User: The target is a 4'-phosphopantetheinyl transferase superfamily protein from Mycobacterium.

Target sequence: MVGRSGAVRSVGIDAEPHDVLPNGVLDAISLPAERAELSRSMPAGLHWDRILFCAKEATYKAWFPLTERWLGFEDAHITFDADASGMTGRFRSRILIDPSALSGPPLTTLSGRWSVERGLVLTAIVL

Starting nanobody, numbered sequentially along the chain: EVQLVESGGGLVQPGGSLRLSCAASDYIFRYSSVGWYRQAPGKGREFVAAIFSADTTYYADSVKGRFTISRDNSKNTVYLQMNSLRAEDTAVYYCAATGLDGSPKLYWGQGTQVTVSS

Modelled complex:
Amino acid sequence: MVGRSGAVRSVGIDAEPHDVLPNGVLDAISLPAERAELSRSMPAGLHWDRILFCAKEATYKAWFPLTERWLGFEDAHITFDADASGMTGRFRSRILIDPSALSGPPLTTLSGRWSVERGLVLTAIVL
Amino acid sequence: EVQLVESGGGLVQPGGSLRLSCAASDYIFRYSSVGWYRQAPGKGREFVAAIFSADTTYYADSVKGRFTISRDNSKNTVYLQMNSLRAEDTAVYYCAATGLDGSPKLYWGQGTQVTVSS
Repeated sequence: MVGRSGAVRSVGIDAEPHDVLPNGVLDAISLPAERAELSRSMPAGLHWDRILFCAKEATYKAWFPLTERWLGFEDAHITFDADASGMTGRFRSRILIDPSALSGPPLTTLSGRWSVERGLVLTAIVL
Repeated sequence: EVQLVESGGGLVQPGGSLRLSCAASDYIFRYSSVGWYRQAPGKGREFVAAIFSADTTYYADSVKGRFTISRDNSKNTVYLQMNSLRAEDTAVYYCAATGLDGSPKLYWGQGTQVTVSS
């Protein structure tokens, strides 16, 4: 049971197969800057297109209960860090539209974690 | 050219049912997220329901238990089943989608009128 003090404001979780996205899908779910950043500085051997998609889904799932406003793929800029293992890390979702929530502080940036294990990508945001 | 086409609106008595459809052009629909919004005259656009790629659904409190959103990937169509309709459900209903046309843009349909009246 989660106590009232320190209660979770929202949760967004997504699980995806760790495999490439079909042709054309990366462009449909990402900003040019995100694609450039992924190609430049992320650990080799991972499907960063799928990881990005997984993070976008987690972002929307955390965002939506607090705002009831649409957050499209163009409306968040996601950046990633990798831990020393290269198989886990953090991500940040910078919201590019009005960050106001129905109640509570605005959602200017959402922070989460990613992992790749046993053929799956997992992303989670706990607010 | 991406096209979102709403249909299924109309005039219905209170307590009645309607099924709205939102259809899209041929593409990989399972990576799209689709939502329904509504707008009554003189009011802002209000969230109704949304469905995501893994068939995760969300509903506004005002429609929970009465409306059901669902997806048929074989027809590239999202449905909004509206039961127990009330006068306050009267509005133009719009579908919106993202993840279409090789672009992260948000797309809106043209809207379909739902009128709940005796």

Reply: All structures and effects of edits here are computed predictions, not measurements.

User: What does S103D in the binder's CDR3 do?

Reply: It is predicted to leave binding about the same. Serine and aspartate both only graze the target's Asp27 and Ala28, which may be why the added charge matters little. The starting design remains the current lead.

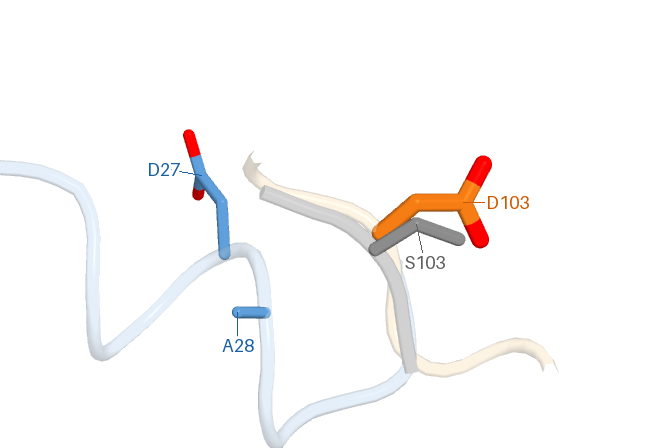
S103D near target Asp27 and Ala28, with the old side chain gray, the new one orange and target residues blue. Only one of the repeated predictions is pictured each time, with dashes for its possible hydrogen bonds; the description keeps to bonds found in a majority of the models.

User: What about Y31R with S33W, both in CDR1?

Reply: The pair is predicted to diminish binding sharply and is dropped. In the current lead, Tyr31 rests against a hydrophobic patch formed by the target's Leu21, Pro22, Val25 and Phe53, while Ser33 touches target Trp70. The variant cannot be placed reliably, so its contacts are unknown, and neither edit can be blamed alone.

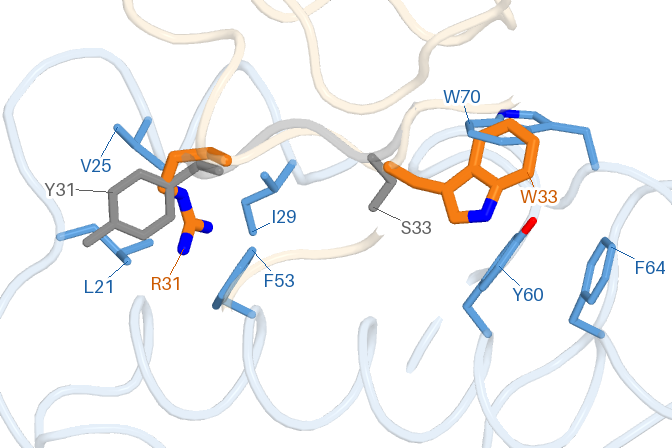
Y31R and S33W overlaid on the earlier pose, with target Leu21, Val25, Phe53 and Trp70.

User: And F52L in CDR2?

Reply: This edit is predicted to boost binding. The binder's Phe52 packs against target Tyr60 alone, whereas Leu52 also reaches target Glu57 and Lys61. A smaller, branched hydrophobic side chain may fit this helix better than a flat ring. The variant becomes the current lead.

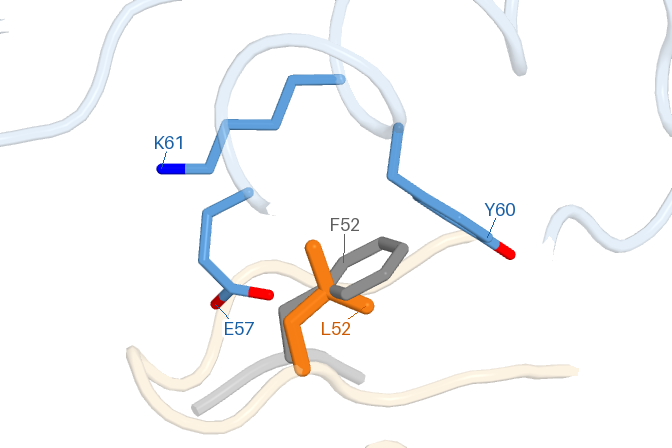
F52L beside target Glu57, Tyr60 and Lys61.

User: How does A54D in CDR2 fare with L106R in CDR3?

Reply: Together they are predicted to be helpful, and both join the current lead. The binder's Ala54 hardly meets the target, but Asp54 forms a salt bridge with target Lys61, despite lying near the target's like-charged Asp14 and Glu57. Binder Arg106 keeps leucine's packing against target Trp70, hydrogen-bonds through its backbone to target Glu74 and adds a salt bridge with target Asp75. Either new charge pair could explain the gain.

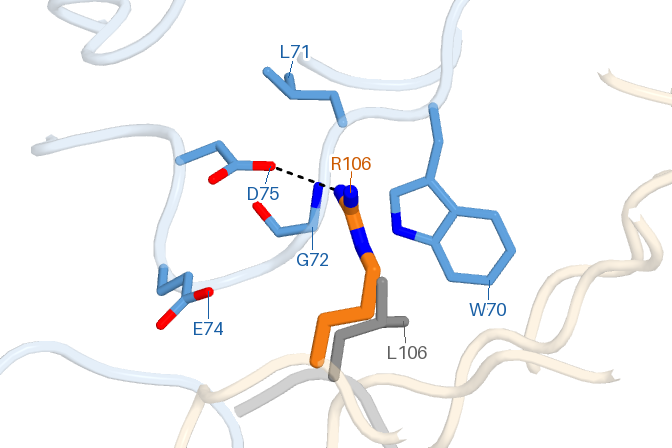
L106R with target Trp70, Glu74 and Asp75.

User: What happens with Y31L plus L100E in CDR3?

Reply: Predicted binding falls steeply, so neither edit is kept. The binder loses the Tyr31 ring that covers the hydrophobic patch, and in the current lead this residue also hydrogen-bonds to target Arg50. Binder Leu100 only brushes target Ala28. Position 31 seems to have more to lose, but the variant has no dependable pose to show it.

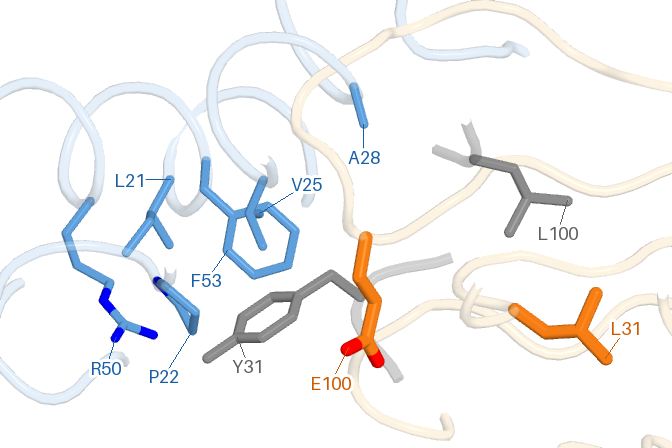
Y31L and L100E overlaid on the earlier pose, with target Val25, Ala28, Arg50 and Phe53.

User: And Y31L with L52Y?

Reply: This combination is predicted to be very harmful and is set aside. Besides replacing Tyr31, it puts a ring where the binder's Leu52 fits against target Tyr60 and Lys61. Either change could spoil the packing, though the new arrangement is too uncertain to interpret.

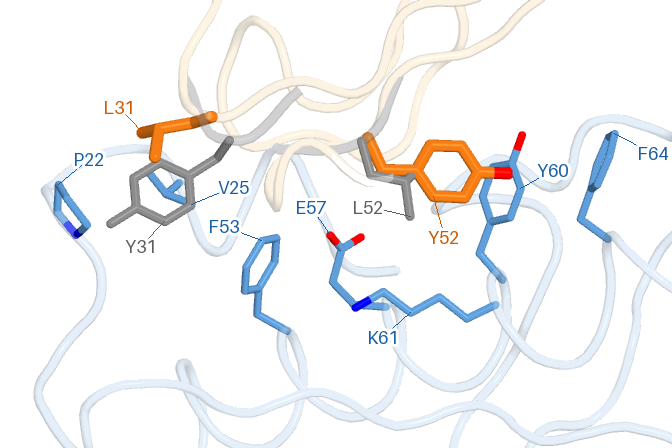
Y31L and L52Y overlaid on the earlier pose, with target Val25, Phe53, Tyr60 and Lys61.

User: What does I28G in CDR1 do?

Reply: It is predicted to be harmless, with no real gain. The binder's Ile28 touches target Val25, while glycine makes no lasting contact, so that packing appears dispensable. The current lead keeps Ile28.

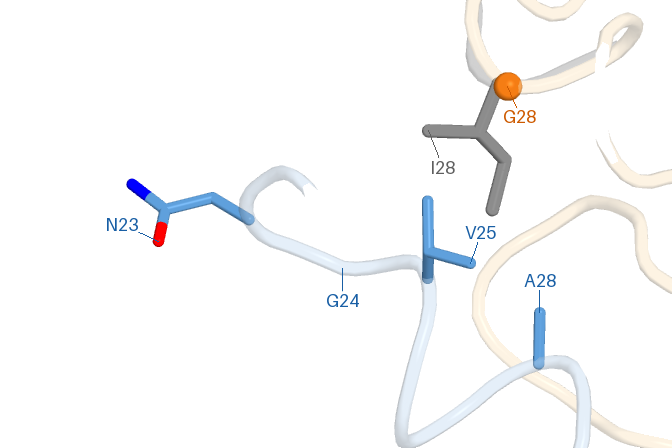
I28G near target Asn23, Gly24, Val25 and Ala28.

User: How about T98R in CDR3?

Reply: It is predicted to diminish binding greatly. The binder's Thr98 sits against target Trp70, Gly72 and Phe73 and hydrogen-bonds to the Phe73 backbone. Arginine retains that packing, bonds to the backbone of target Leu71 instead, reaches target Tyr60 and forms a salt bridge with target Glu57. These contacts look favorable and do not readily explain the loss; perhaps the site suits a short side chain with threonine's particular hydrogen bond. Thr98 stays.

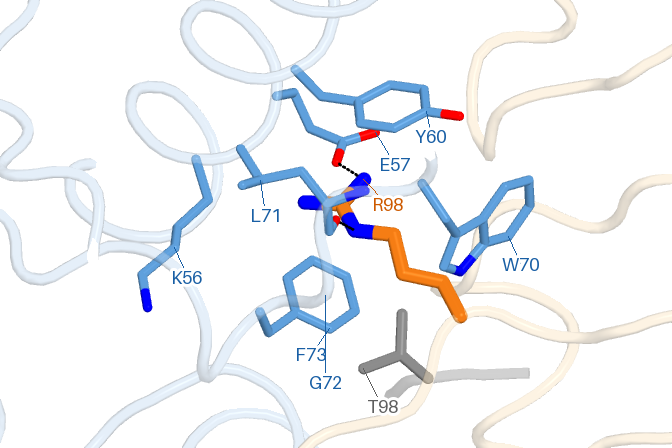
T98R among target Glu57, Tyr60, Trp70, Leu71 and Phe73.

User: What about Y31R alone?

Reply: The edit is predicted to be very harmful by itself and is discarded. No reliable pose emerges, but a flexible, charged side chain is plausibly a poor substitute for a ring on the hydrophobic patch, especially near the target's positive Arg50.

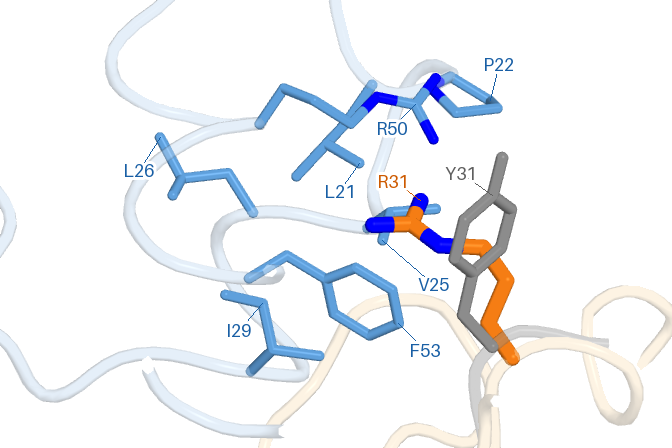
Y31R overlaid on the earlier pose, with target Leu21, Val25, Arg50 and Phe53.

User: And P104H in CDR3?

Reply: A large drop in binding is predicted, so Pro104 is retained. This proline lies against the target's Ser30, Phe73 and Glu74. Histidine still touches Glu74 and hydrogen-bonds to the Ser30 backbone, but neither it nor binder Thr98 now packs against Phe73. Proline's compact, rigid ring may hold CDR3 in a shape that fits around that target residue.

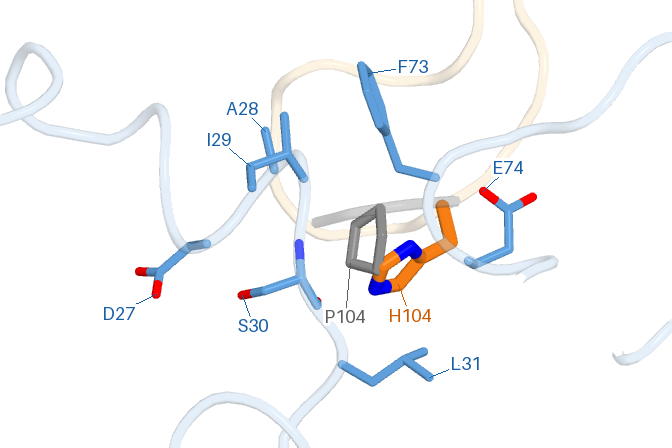
P104H with target Ser30, Phe73 and Glu74.

User: What comes of G35M in CDR1 with Y58G in CDR2?

Reply: The pair is predicted to diminish binding severely and is not kept. The binder's Gly35 is only just in touch with target Trp70, while its Tyr58 packs against target Tyr60 and Phe64. Methionine could crowd the first site, and glycine could leave a gap at the second. Without a trustworthy pose, both remain guesses.

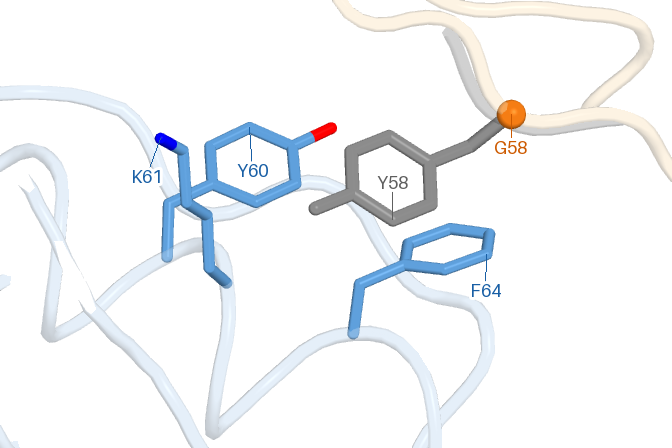
Y58G overlaid on the earlier pose, with target Tyr60, Lys61 and Phe64.

User: How about Y58E with R106K?

Reply: This variant is predicted to be very harmful, leaving the current lead unchanged. Glutamate puts a charge where the binder's Tyr58 meets aromatic rings. Lysine preserves the charge of binder Arg106 but lacks its flat guanidinium group, which may suit target Trp70 and Asp75. The new contacts are uncertain, and the two effects cannot be separated.

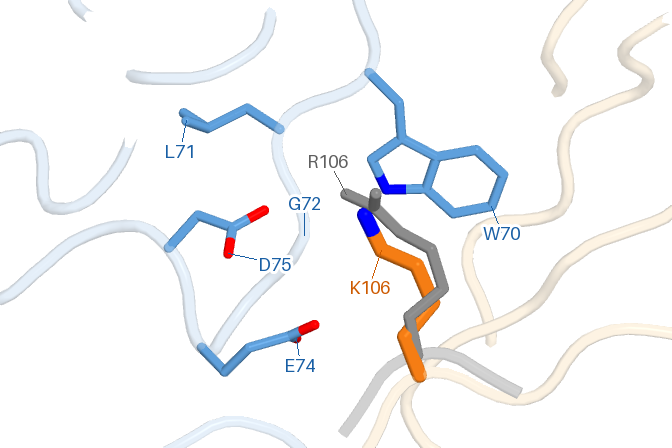
R106K near target Trp70, Glu74 and Asp75.

User: What does Y31V do?

Reply: Valine is predicted to diminish binding sharply, so the binder keeps Tyr31. The variant has no clear placement. Although hydrophobic, valine is probably too short to span the target's Leu21, Pro22, Val25 and Phe53.

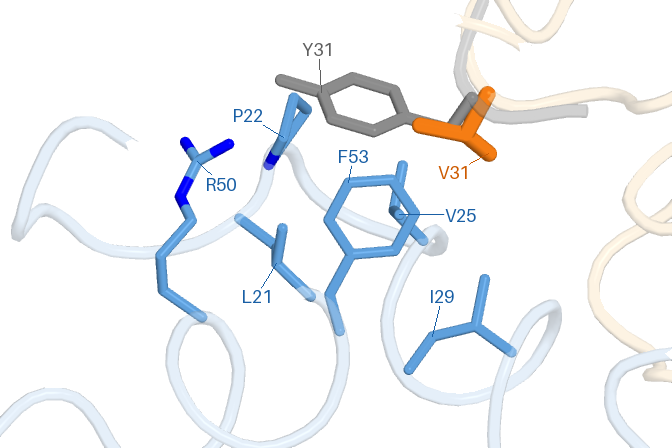
Y31V with target Leu21, Pro22, Val25 and Phe53.

User: And Y31L alone?

Reply: It too is predicted to be very harmful, gives no reliable pose and is dropped. This edit could therefore account for the losses in both pairs that contain it, although their other edits are not cleared. With arginine, valine and leucine all faring badly, the patch seems to want tyrosine's broad ring, and possibly its hydroxyl, beyond simple hydrophobicity.

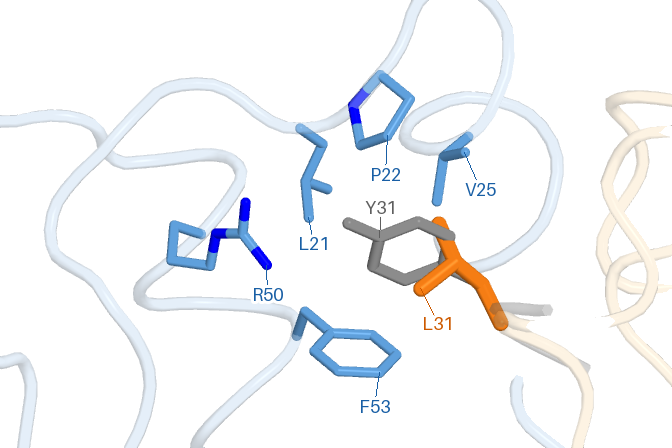
Y31L with target Leu21, Pro22, Val25, Arg50 and Phe53.

User: What about S33R in CDR1 with D101E in CDR3?

Reply: These edits are predicted to boost binding, and both enter the current lead. Where the binder's Ser33 touches only target Trp70, Arg33 forms a salt bridge with the target's Glu57, hydrogen-bonds to its Lys56 and Leu71 backbones and packs against its Tyr60 and Phe73. The close approach of like charges between binder Asp54 and target Glu57 also disappears. Neither aspartate nor glutamate at binder position 101 holds a contact, so Arg33 is the likelier contributor, but no variant isolates it.

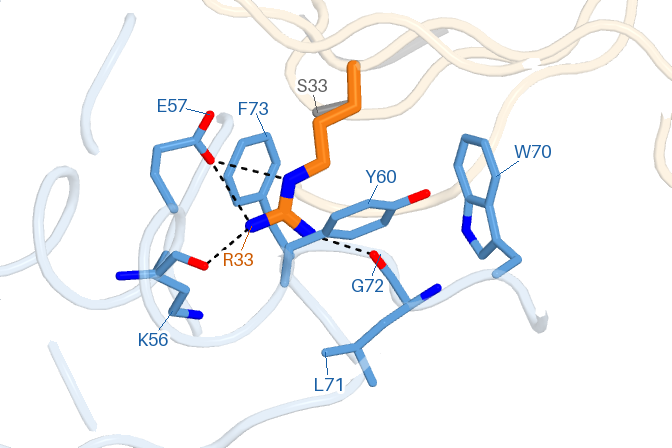
S33R among target Lys56, Glu57, Tyr60, Leu71 and Phe73.

User: How does S53R in CDR2 fare with G99R in CDR3?

Reply: The pair is predicted to be harmful and is left out. The binder's Ser53 hydrogen-bonds to target Glu57. Arg53 trades that for a salt bridge with the target's Glu16 and packing against its Phe53, but approaches its Arg50, where repulsion may outweigh the gains. Binder position 99 only skims the target either way, though replacing glycine could reshape the loop, and neighboring Thr98 loses contact with target Gly72. Either edit may be responsible.

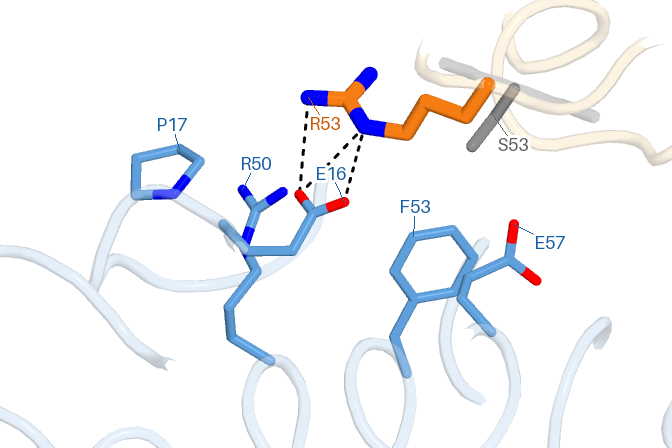
S53R with target Glu16, Arg50, Phe53 and Glu57.

User: And Y58I?

Reply: Isoleucine is predicted to diminish binding, so Tyr58 stays. In the current lead, that tyrosine touches the target's Tyr60, Phe64 and Pro65. Isoleucine keeps the aromatic partners but misses Pro65, suggesting that the larger ring covers this surface better.

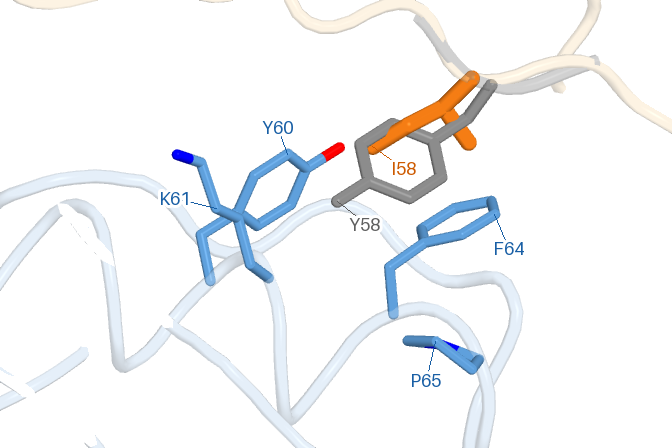
Y58I beside target Tyr60, Phe64 and Pro65.

User: Which design comes out best overall?

Reply: The current lead, carrying S33R, F52L, A54D, D101E and L106R, is predicted to bind far better than the starting nanobody, and its interface is modelled with confidence.

Final sequence: EVQLVESGGGLVQPGGSLRLSCAASDYIFRYSRVGWYRQAPGKGREFVAAILSDDTTYYADSVKGRFTISRDNSKNTVYLQMNSLRAEDTAVYYCAATGLEGSPKRYWGQGTQVTVSS

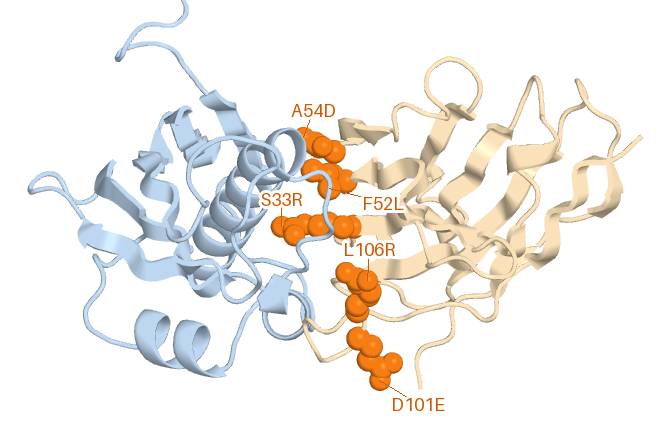
The final complex, with the target pale blue, the binder pale orange and side chains that differ from the start as orange spheres.

User: What does this target want from a binder?

Reply: The predictions favor aromatic rings on its hydrophobic surfaces: binder Tyr31 against target Leu21, Pro22, Val25 and Phe53, and binder Tyr58 against target Tyr60, Phe64 and Pro65. They favor compact residues around target Phe73, namely binder Thr98 and Pro104, and leucine over phenylalanine at binder position 52.

They also favor well-placed charges, though this evidence comes from paired edits. Binder Arg33 meets target Glu57, as does the small, polar binder Ser53, and binder Asp54 meets target Lys61. Binder Arg106 lies against target Trp70, but its salt bridge is absent from the final model.

The predictions argue against aliphatic or charged replacements for binder Tyr31, removing the ring at position 58, and bulky residues at 98 or 104. A new salt bridge is not enough: arginine reaches target Glu57 from either binder position 33 or 98, yet only the variant with it at 33 is predicted to bind better.